Mutational analysis of a nanobody against a gammaproteobacterial DNA-binding protein

Target, a DNA-binding protein from Gammaproteobacteria: MMKKQRSNLKRDIRLKSMTPEELASHLNVSERTLAKWRSIGHPNIPYMKVGRCVRYNISDLEDYLAKHTINNVEV

Starting nanobody (VHH): DVQLVESGGGLVQAGGSLRLSCAASGFYSLFSITYWGRQAPGKGREWVSGITQLGSYIAYASSVKGRFTISRDNAKNTLYLQMNNLKPEDTALYYCVKKRLLVEGQRPGGEPDSYWGQGTQVTVSS

The site lay largely on the target's helices. Binder CDR2 faced target Ile58 to Ile70, CDR1 reached target His26, Leu61 and Leu65, and CDR3 covered a mostly nonpolar surface that included target Leu27, Trp37 and Ile45. The binder framework met the target's C-terminal tail, Val73 to Val75. Numbering is sequential along each chain rather than by an antibody scheme, and all mutations were in the binder. All structures and effects on binding were computed, and none has been tested experimentally. Each mutant was made from the current lead, initially the starting nanobody, and compared with it.

Ser56→Tyr in CDR2 and Val103→Pro in CDR3 together had a positive predicted effect. Tyr56 gave up the serine's side-chain hydrogen bonds to target Glu62 and Asp63, but kept the backbone bond to Glu62 and packed against both Ser59 and Glu62. Pro103 occupied the same patch as valine, formed by target Leu27, Trp37, Pro43, Ile45 and Leu65. Broader aromatic packing or a stiffer loop may have helped, although the two could not be separated. This mutant became the current lead.

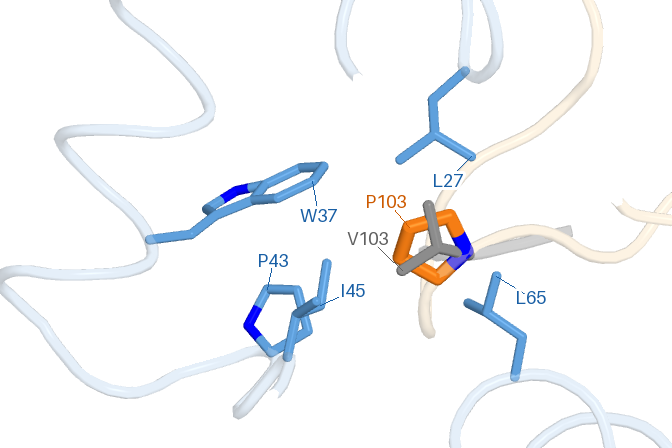
Val103→Pro beside target Leu27, Trp37, Pro43, Ile45 and Leu65, with the old side chain in gray, the new one in orange and target residues in blue. Only one of the repeated predictions is pictured each time, with dashes for its possible hydrogen bonds; only those that persist from model to model count as bonds in the text.

Tyr57→Phe in CDR2 with Asp113→Glu in CDR3 left predicted affinity essentially unchanged. Phe57 retained the tyrosine's packing on target Asp63, Ala66 and Lys67 and added Ile70, suggesting that the hydroxyl was dispensable. Neither acidic residue at binder position 113 made a steady contact. The lead was kept.

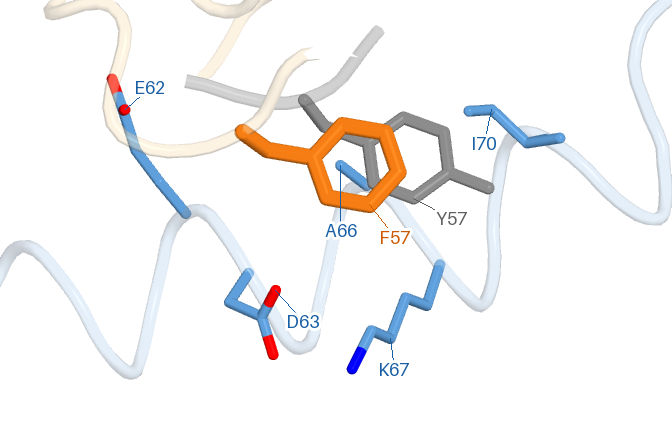
Tyr57→Phe beside target Asp63, Ala66, Lys67 and Ile70.

The CDR3 mutations Glu104→Pro and Gly109→Pro were predicted to be neutral as a pair. Position 104 exchanged a marginal contact with target His42 for one with Pro43, while position 109 still only grazed target Asn28. These peripheral positions appeared to tolerate proline's restricted backbone, but the mutant did not replace the lead.

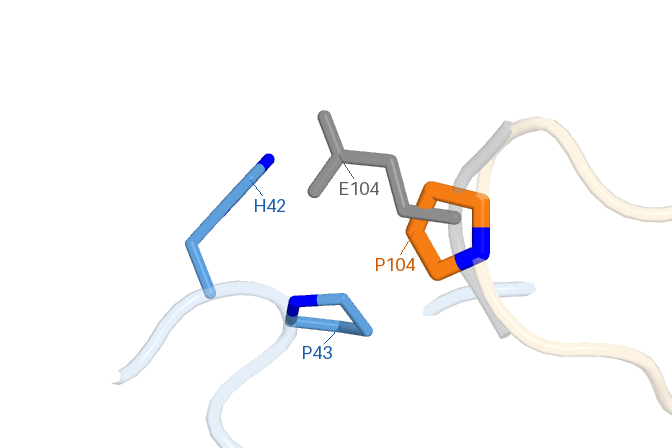
Glu104→Pro near target His42 and Pro43.

Combining Ile33→Tyr in CDR1 with Tyr56→Ser, Glu104→Pro and Gly109→Pro was expected to reduce affinity. The larger Tyr33 packed on target Ile70 and Val73, and Pro104 on target Pro43 and His68, but framework Arg45 and Trp47 lost interactions with target Val75. Ser56 traded aromatic packing for a side-chain hydrogen bond to target Glu62. Since the prolines had been tolerated alone, positions 33 and 56 were the likelier causes. The mutant was set aside.

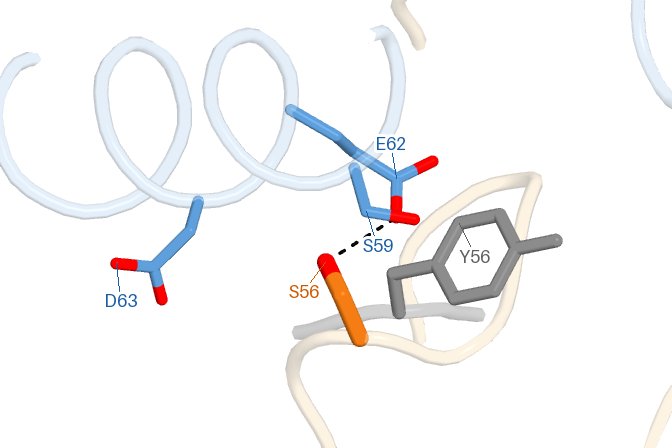
Tyr56→Ser beside target Ser59, Glu62 and Asp63.

With Tyr57→His and Glu104→Asp, predicted affinity fell. His57 hydrogen-bonded to target Asp63 and still packed on Ala66 and Lys67, while binder Trp47 lost contact with target Ile70. Asp104, like glutamate, only brushed target His42. A smaller, more polar ring may have suited this helix face less well, though it was not tested alone. The lead was unchanged.

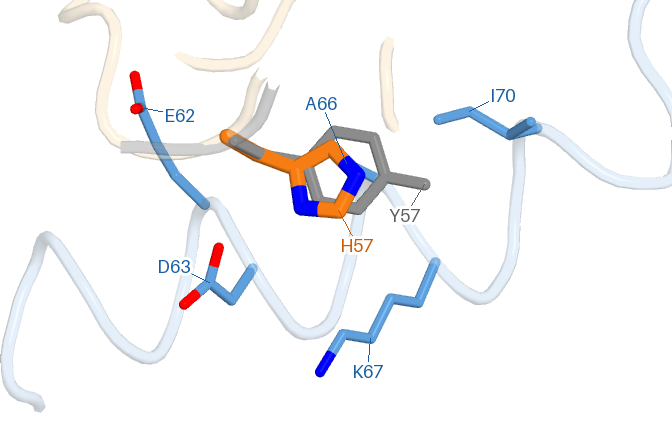
Tyr57→His beside target Asp63, Ala66, Lys67 and Ile70.

Tyr35→Arg in CDR1, Leu54→Asp and Tyr57→Leu in CDR2, and Gly109→Asp were together predicted to destabilize the complex severely. No reliable binding mode emerged, so new contacts could not be assigned. In the lead, Tyr35 packed on target Val73 and hydrogen-bonded to the Glu74 backbone, and Leu54 lay against target Glu62. Aspartate beside that glutamate could have been repelled, and the loss of aromatic rings may have added to the cost. The mutant was discarded.

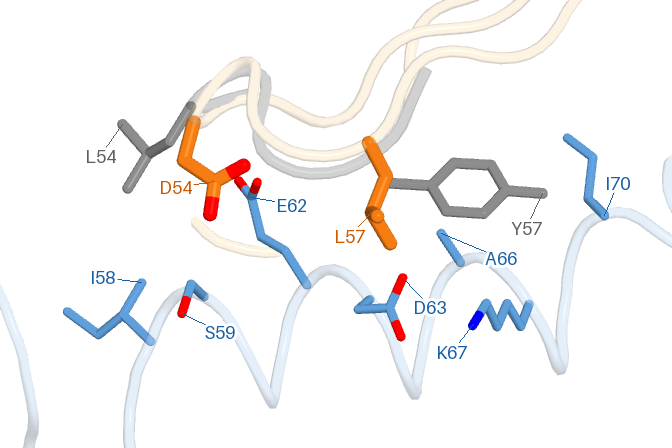
Tyr57→Leu and Leu54→Asp, overlaid on the lead's pose, near target Ile58, Glu62, Ala66 and Lys67.

The predicted effect of Leu30→Arg in CDR1, Thr52→Tyr and Tyr56→Ile in CDR2, and Leu101→Phe in CDR3 was strongly negative. This mutant could not be placed on the target with confidence. In the lead, Leu30 packed on target His26, Thr52 and Tyr56 engaged target Glu62, and Leu101 lay against target Leu65, Ala66 and Thr69. Bulkier residues at 52 and 101 may have crowded the helix, but no single cause could be identified. The lead was retained.

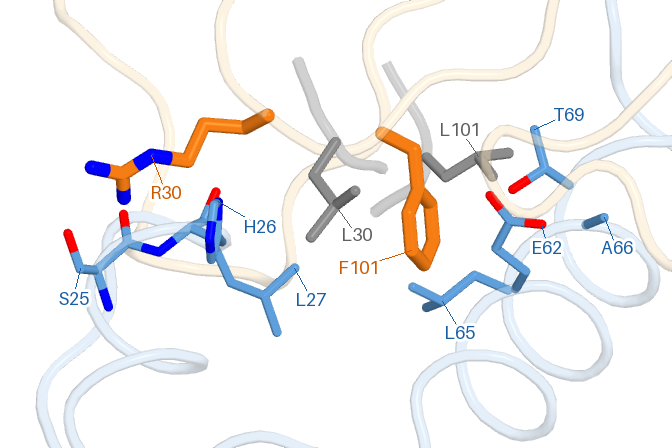
Leu101→Phe and Leu30→Arg, overlaid on the lead's pose, near target His26, Leu27, Leu65, Ala66 and Thr69.

Tyr57→Phe, Glu104→Pro, Pro108→Ile and Gly109→Pro were jointly expected to enhance affinity. In CDR3, Ile108 packed on target Asn28, where proline had made no steady contact, and binder Gln106 gained target Val29. Phe57 again reached target Ile70, while the new prolines stayed peripheral. The other three mutations had appeared in neutral mutants, which pointed to the added nonpolar surface of Ile108, although a combined effect remained possible. All four were carried forward in the new lead.

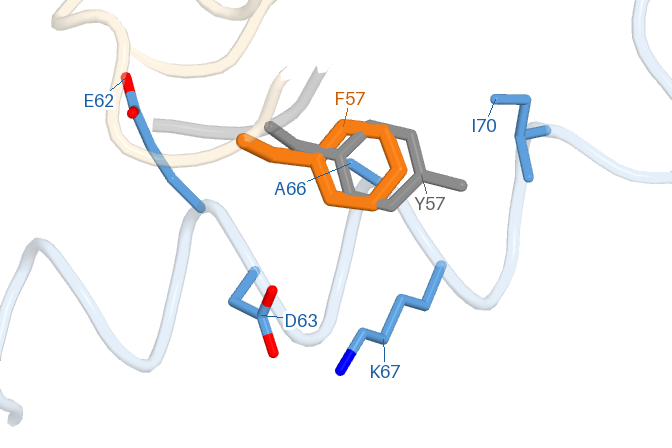
Tyr57→Phe near target Glu62, Asp63, Ala66, Lys67 and Ile70.

Phe31→Leu in CDR1, Gln53→Tyr in CDR2, and Leu102→Asn and Pro109→Leu in CDR3 had a negative predicted effect. Phe31 had packed among target Met18, Leu23, His26, Leu61 and Leu65, of which leucine retained only Leu61. The polar Asn102 lost leucine's contact with target Leu27. Tyr53 preserved the backbone hydrogen bond to target Glu62, and Leu109 formed one to target Asn28. Lost hydrophobic packing probably outweighed that gain, and the lead stood.

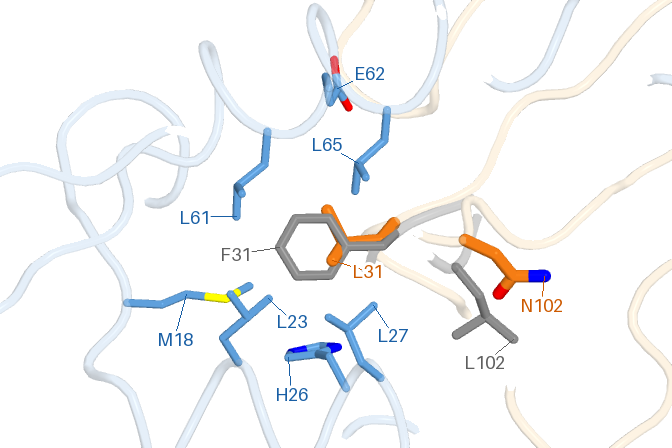
Phe31→Leu and Leu102→Asn among target Met18, Leu23, His26, Leu27, Leu61 and Leu65.

Predicted affinity fell sharply with Phe57→Leu alone. Leucine kept target Ala66 and Lys67 but no longer reached Asp63 or Ile70. Binder Trp47 also lost target Ile70 and Val75, and binder Lys99 lost target Val73. Hydrophobicity alone thus seemed insufficient at position 57, where a flat ring may both span the helix face and support neighboring contacts with the tail. Phe57 was retained.

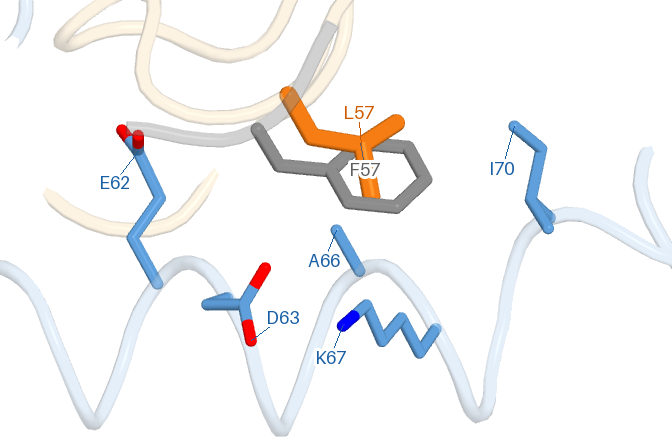
Phe57→Leu beside target Asp63, Ala66, Lys67 and Ile70.

Leu54→Pro with Lys99→Asn in CDR3 was expected to reduce affinity greatly, and modeling gave no dependable arrangement of the complex. Leu54 had packed on target Glu62 and hydrogen-bonded to it through the backbone, a role that proline, lacking an amide hydrogen, is ill suited to fill. Asparagine may also have been too short to replace the packing of Lys99 on target Thr69 and Val73. Neither mutation was kept.

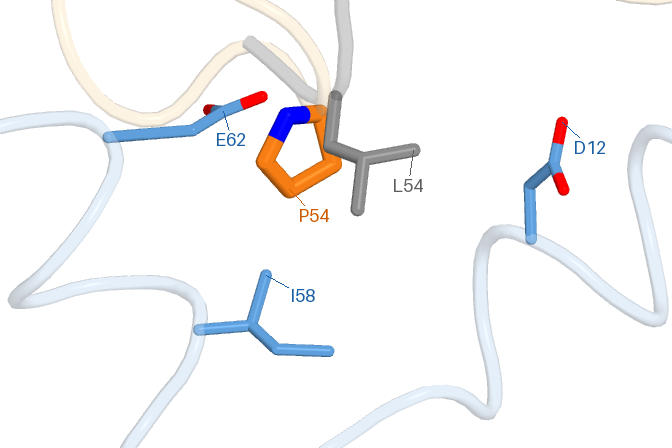
Leu54→Pro, overlaid on the lead's pose, near target Asp12, Ile58 and Glu62.

Phe57→Trp and Leu101→Phe together were predicted to destabilize the complex markedly. Trp57 retained target Asp63, Ala66 and Ile70 but lost Lys67. Phe101 kept target Leu65 and shifted from Ala66 and Thr69 to Leu27, while binder Leu102 lost target Leu27 and Pro103 lost target Leu65. This suggested that the added bulk disturbed CDR3 packing, although either mutation could have been responsible. The lead did not change.

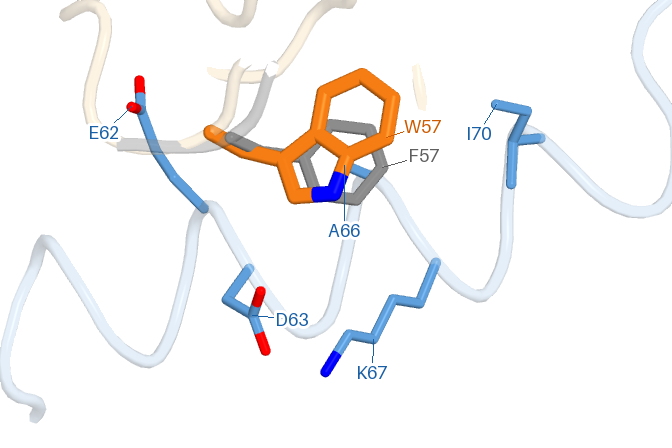
Phe57→Trp beside target Asp63, Ala66, Lys67 and Ile70.

The CDR2 pair Gln53→Lys and Leu54→Asn lowered predicted affinity. Asn54 kept leucine's contacts with target Glu62 and added a side-chain hydrogen bond. Lys53, despite its complementary charge, made only glancing contact with Glu62 and lost the backbone bond. Farther away, binder Arg45, Trp47 and Lys99 lost interactions with the target's tail. Extra polarity near Glu62 apparently did not compensate, and the pair was dropped.

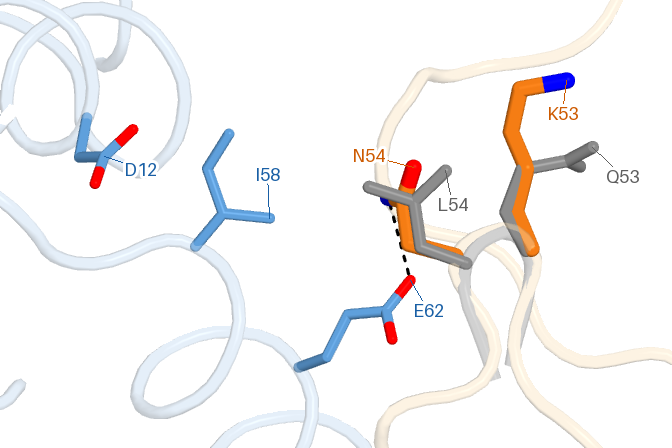
Leu54→Asn and Gln53→Lys near target Asp12, Ile58 and Glu62.

The reversions Tyr56→Ser and Pro103→Val were expected to reduce affinity. Ser56 hydrogen-bonded to target Ser59 and Glu62 but no longer packed on Glu62, and binder Gly55 lost its backbone bond to that residue. Val103 gained target Pro43 but lost Ile45 and Leu65. The result again favored Tyr56 and Pro103 as a pair without separating their contributions, and both stayed in the lead.

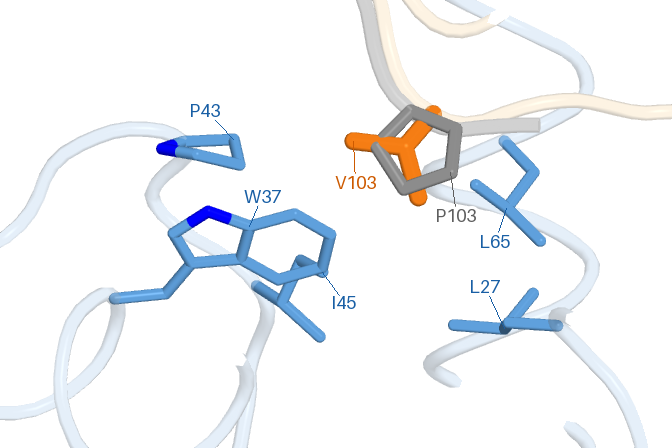
Pro103→Val beside target Leu27, Trp37, Pro43, Ile45 and Leu65.

With Ser29→Ala in CDR1, predicted affinity rose. Neither side chain made a steady contact with the target, and the only new interaction brought binder Asp113 near the like-charged target Glu74. The contacts therefore did not explain the gain, though an effect on loop conformation was possible. This mutant became the current lead.

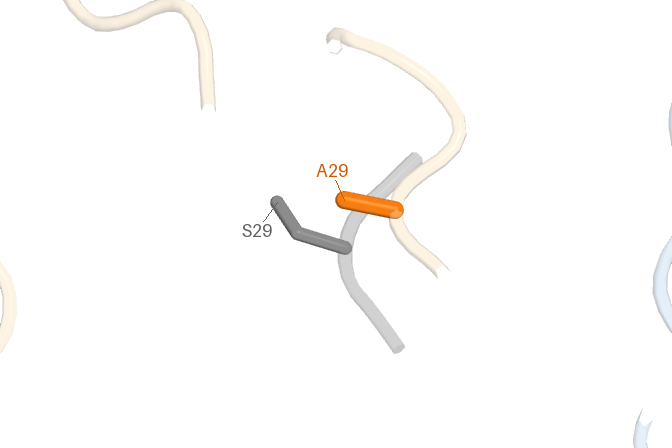
Ser29→Ala, with no target residue close enough to be drawn.

Pro103→Asp had a strongly negative predicted effect. Aspartate kept target Trp37 and gained Pro43 but lost Leu27, Ile45 and Leu65, and binder Gln106 lost target Trp37. As the only mutation, it showed that this position was sensitive in the model, probably because a carboxylate is costly to bury against a hydrophobic patch. Pro103 was retained.

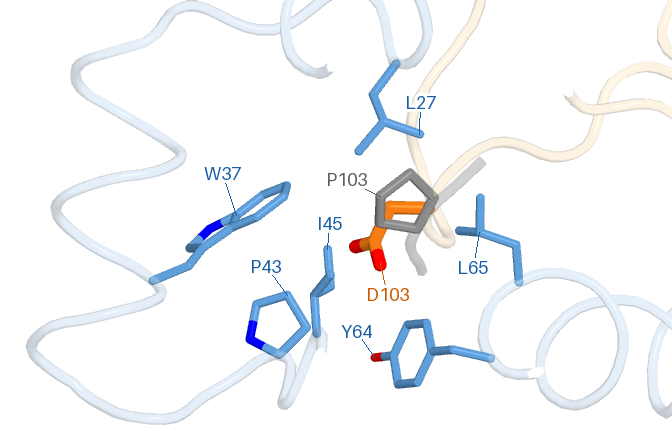
Pro103→Asp among target Leu27, Trp37, Pro43, Ile45, Tyr64 and Leu65.

The best design overall carried Ser29→Ala, Ser56→Tyr, Tyr57→Phe, Val103→Pro, Glu104→Pro, Pro108→Ile and Gly109→Pro. Its predicted affinity was far higher than that of the starting nanobody, and its interface was modeled with confidence.

Final design: DVQLVESGGGLVQAGGSLRLSCAASGFYALFSITYWGRQAPGKGREWVSGITQLGYFIAYASSVKGRFTISRDNAKNTLYLQMNNLKPEDTALYYCVKKRLLPPGQRIPGEPDSYWGQGTQVTVSS

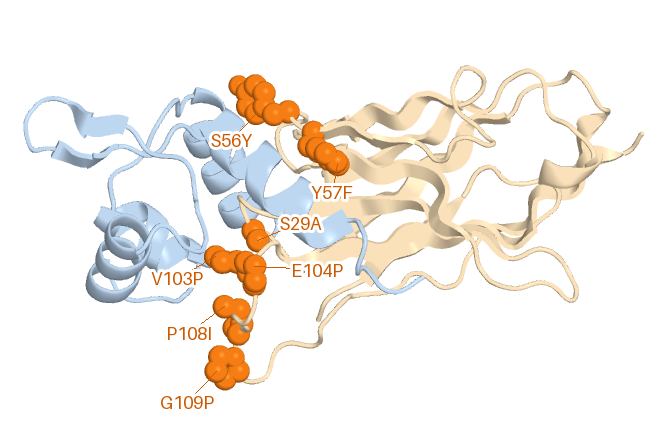
The final complex, with the target in pale blue, the binder in pale orange and side chains that differ from the start as orange spheres.

Overall, the predictions favored close-fitting nonpolar side chains on the target's helices. The evidence was clearest at binder position 57, where phenylalanine or tyrosine suited target Asp63, Ala66 and Lys67, and at 103, where a compact hydrophobic residue suited target Leu27, Trp37, Ile45 and Leu65. Alanine was preferred at 29 for unclear reasons. Combined mutants supported aromatic residues at 31 and 56, leucine at 54, 101 and 102, and isoleucine at 108. The best design also held target Glu62 through Thr52 and the CDR2 backbone, and the target's tail through Tyr35, Arg45 and Trp116.

The predictions argued most directly against leucine at binder position 57 and aspartate at 103. With less certainty, they disfavored proline or aspartate at 54, added bulk at 52 and 101, and trading packing for side-chain hydrogen bonds along the target's Ser59 to Lys67 helix face.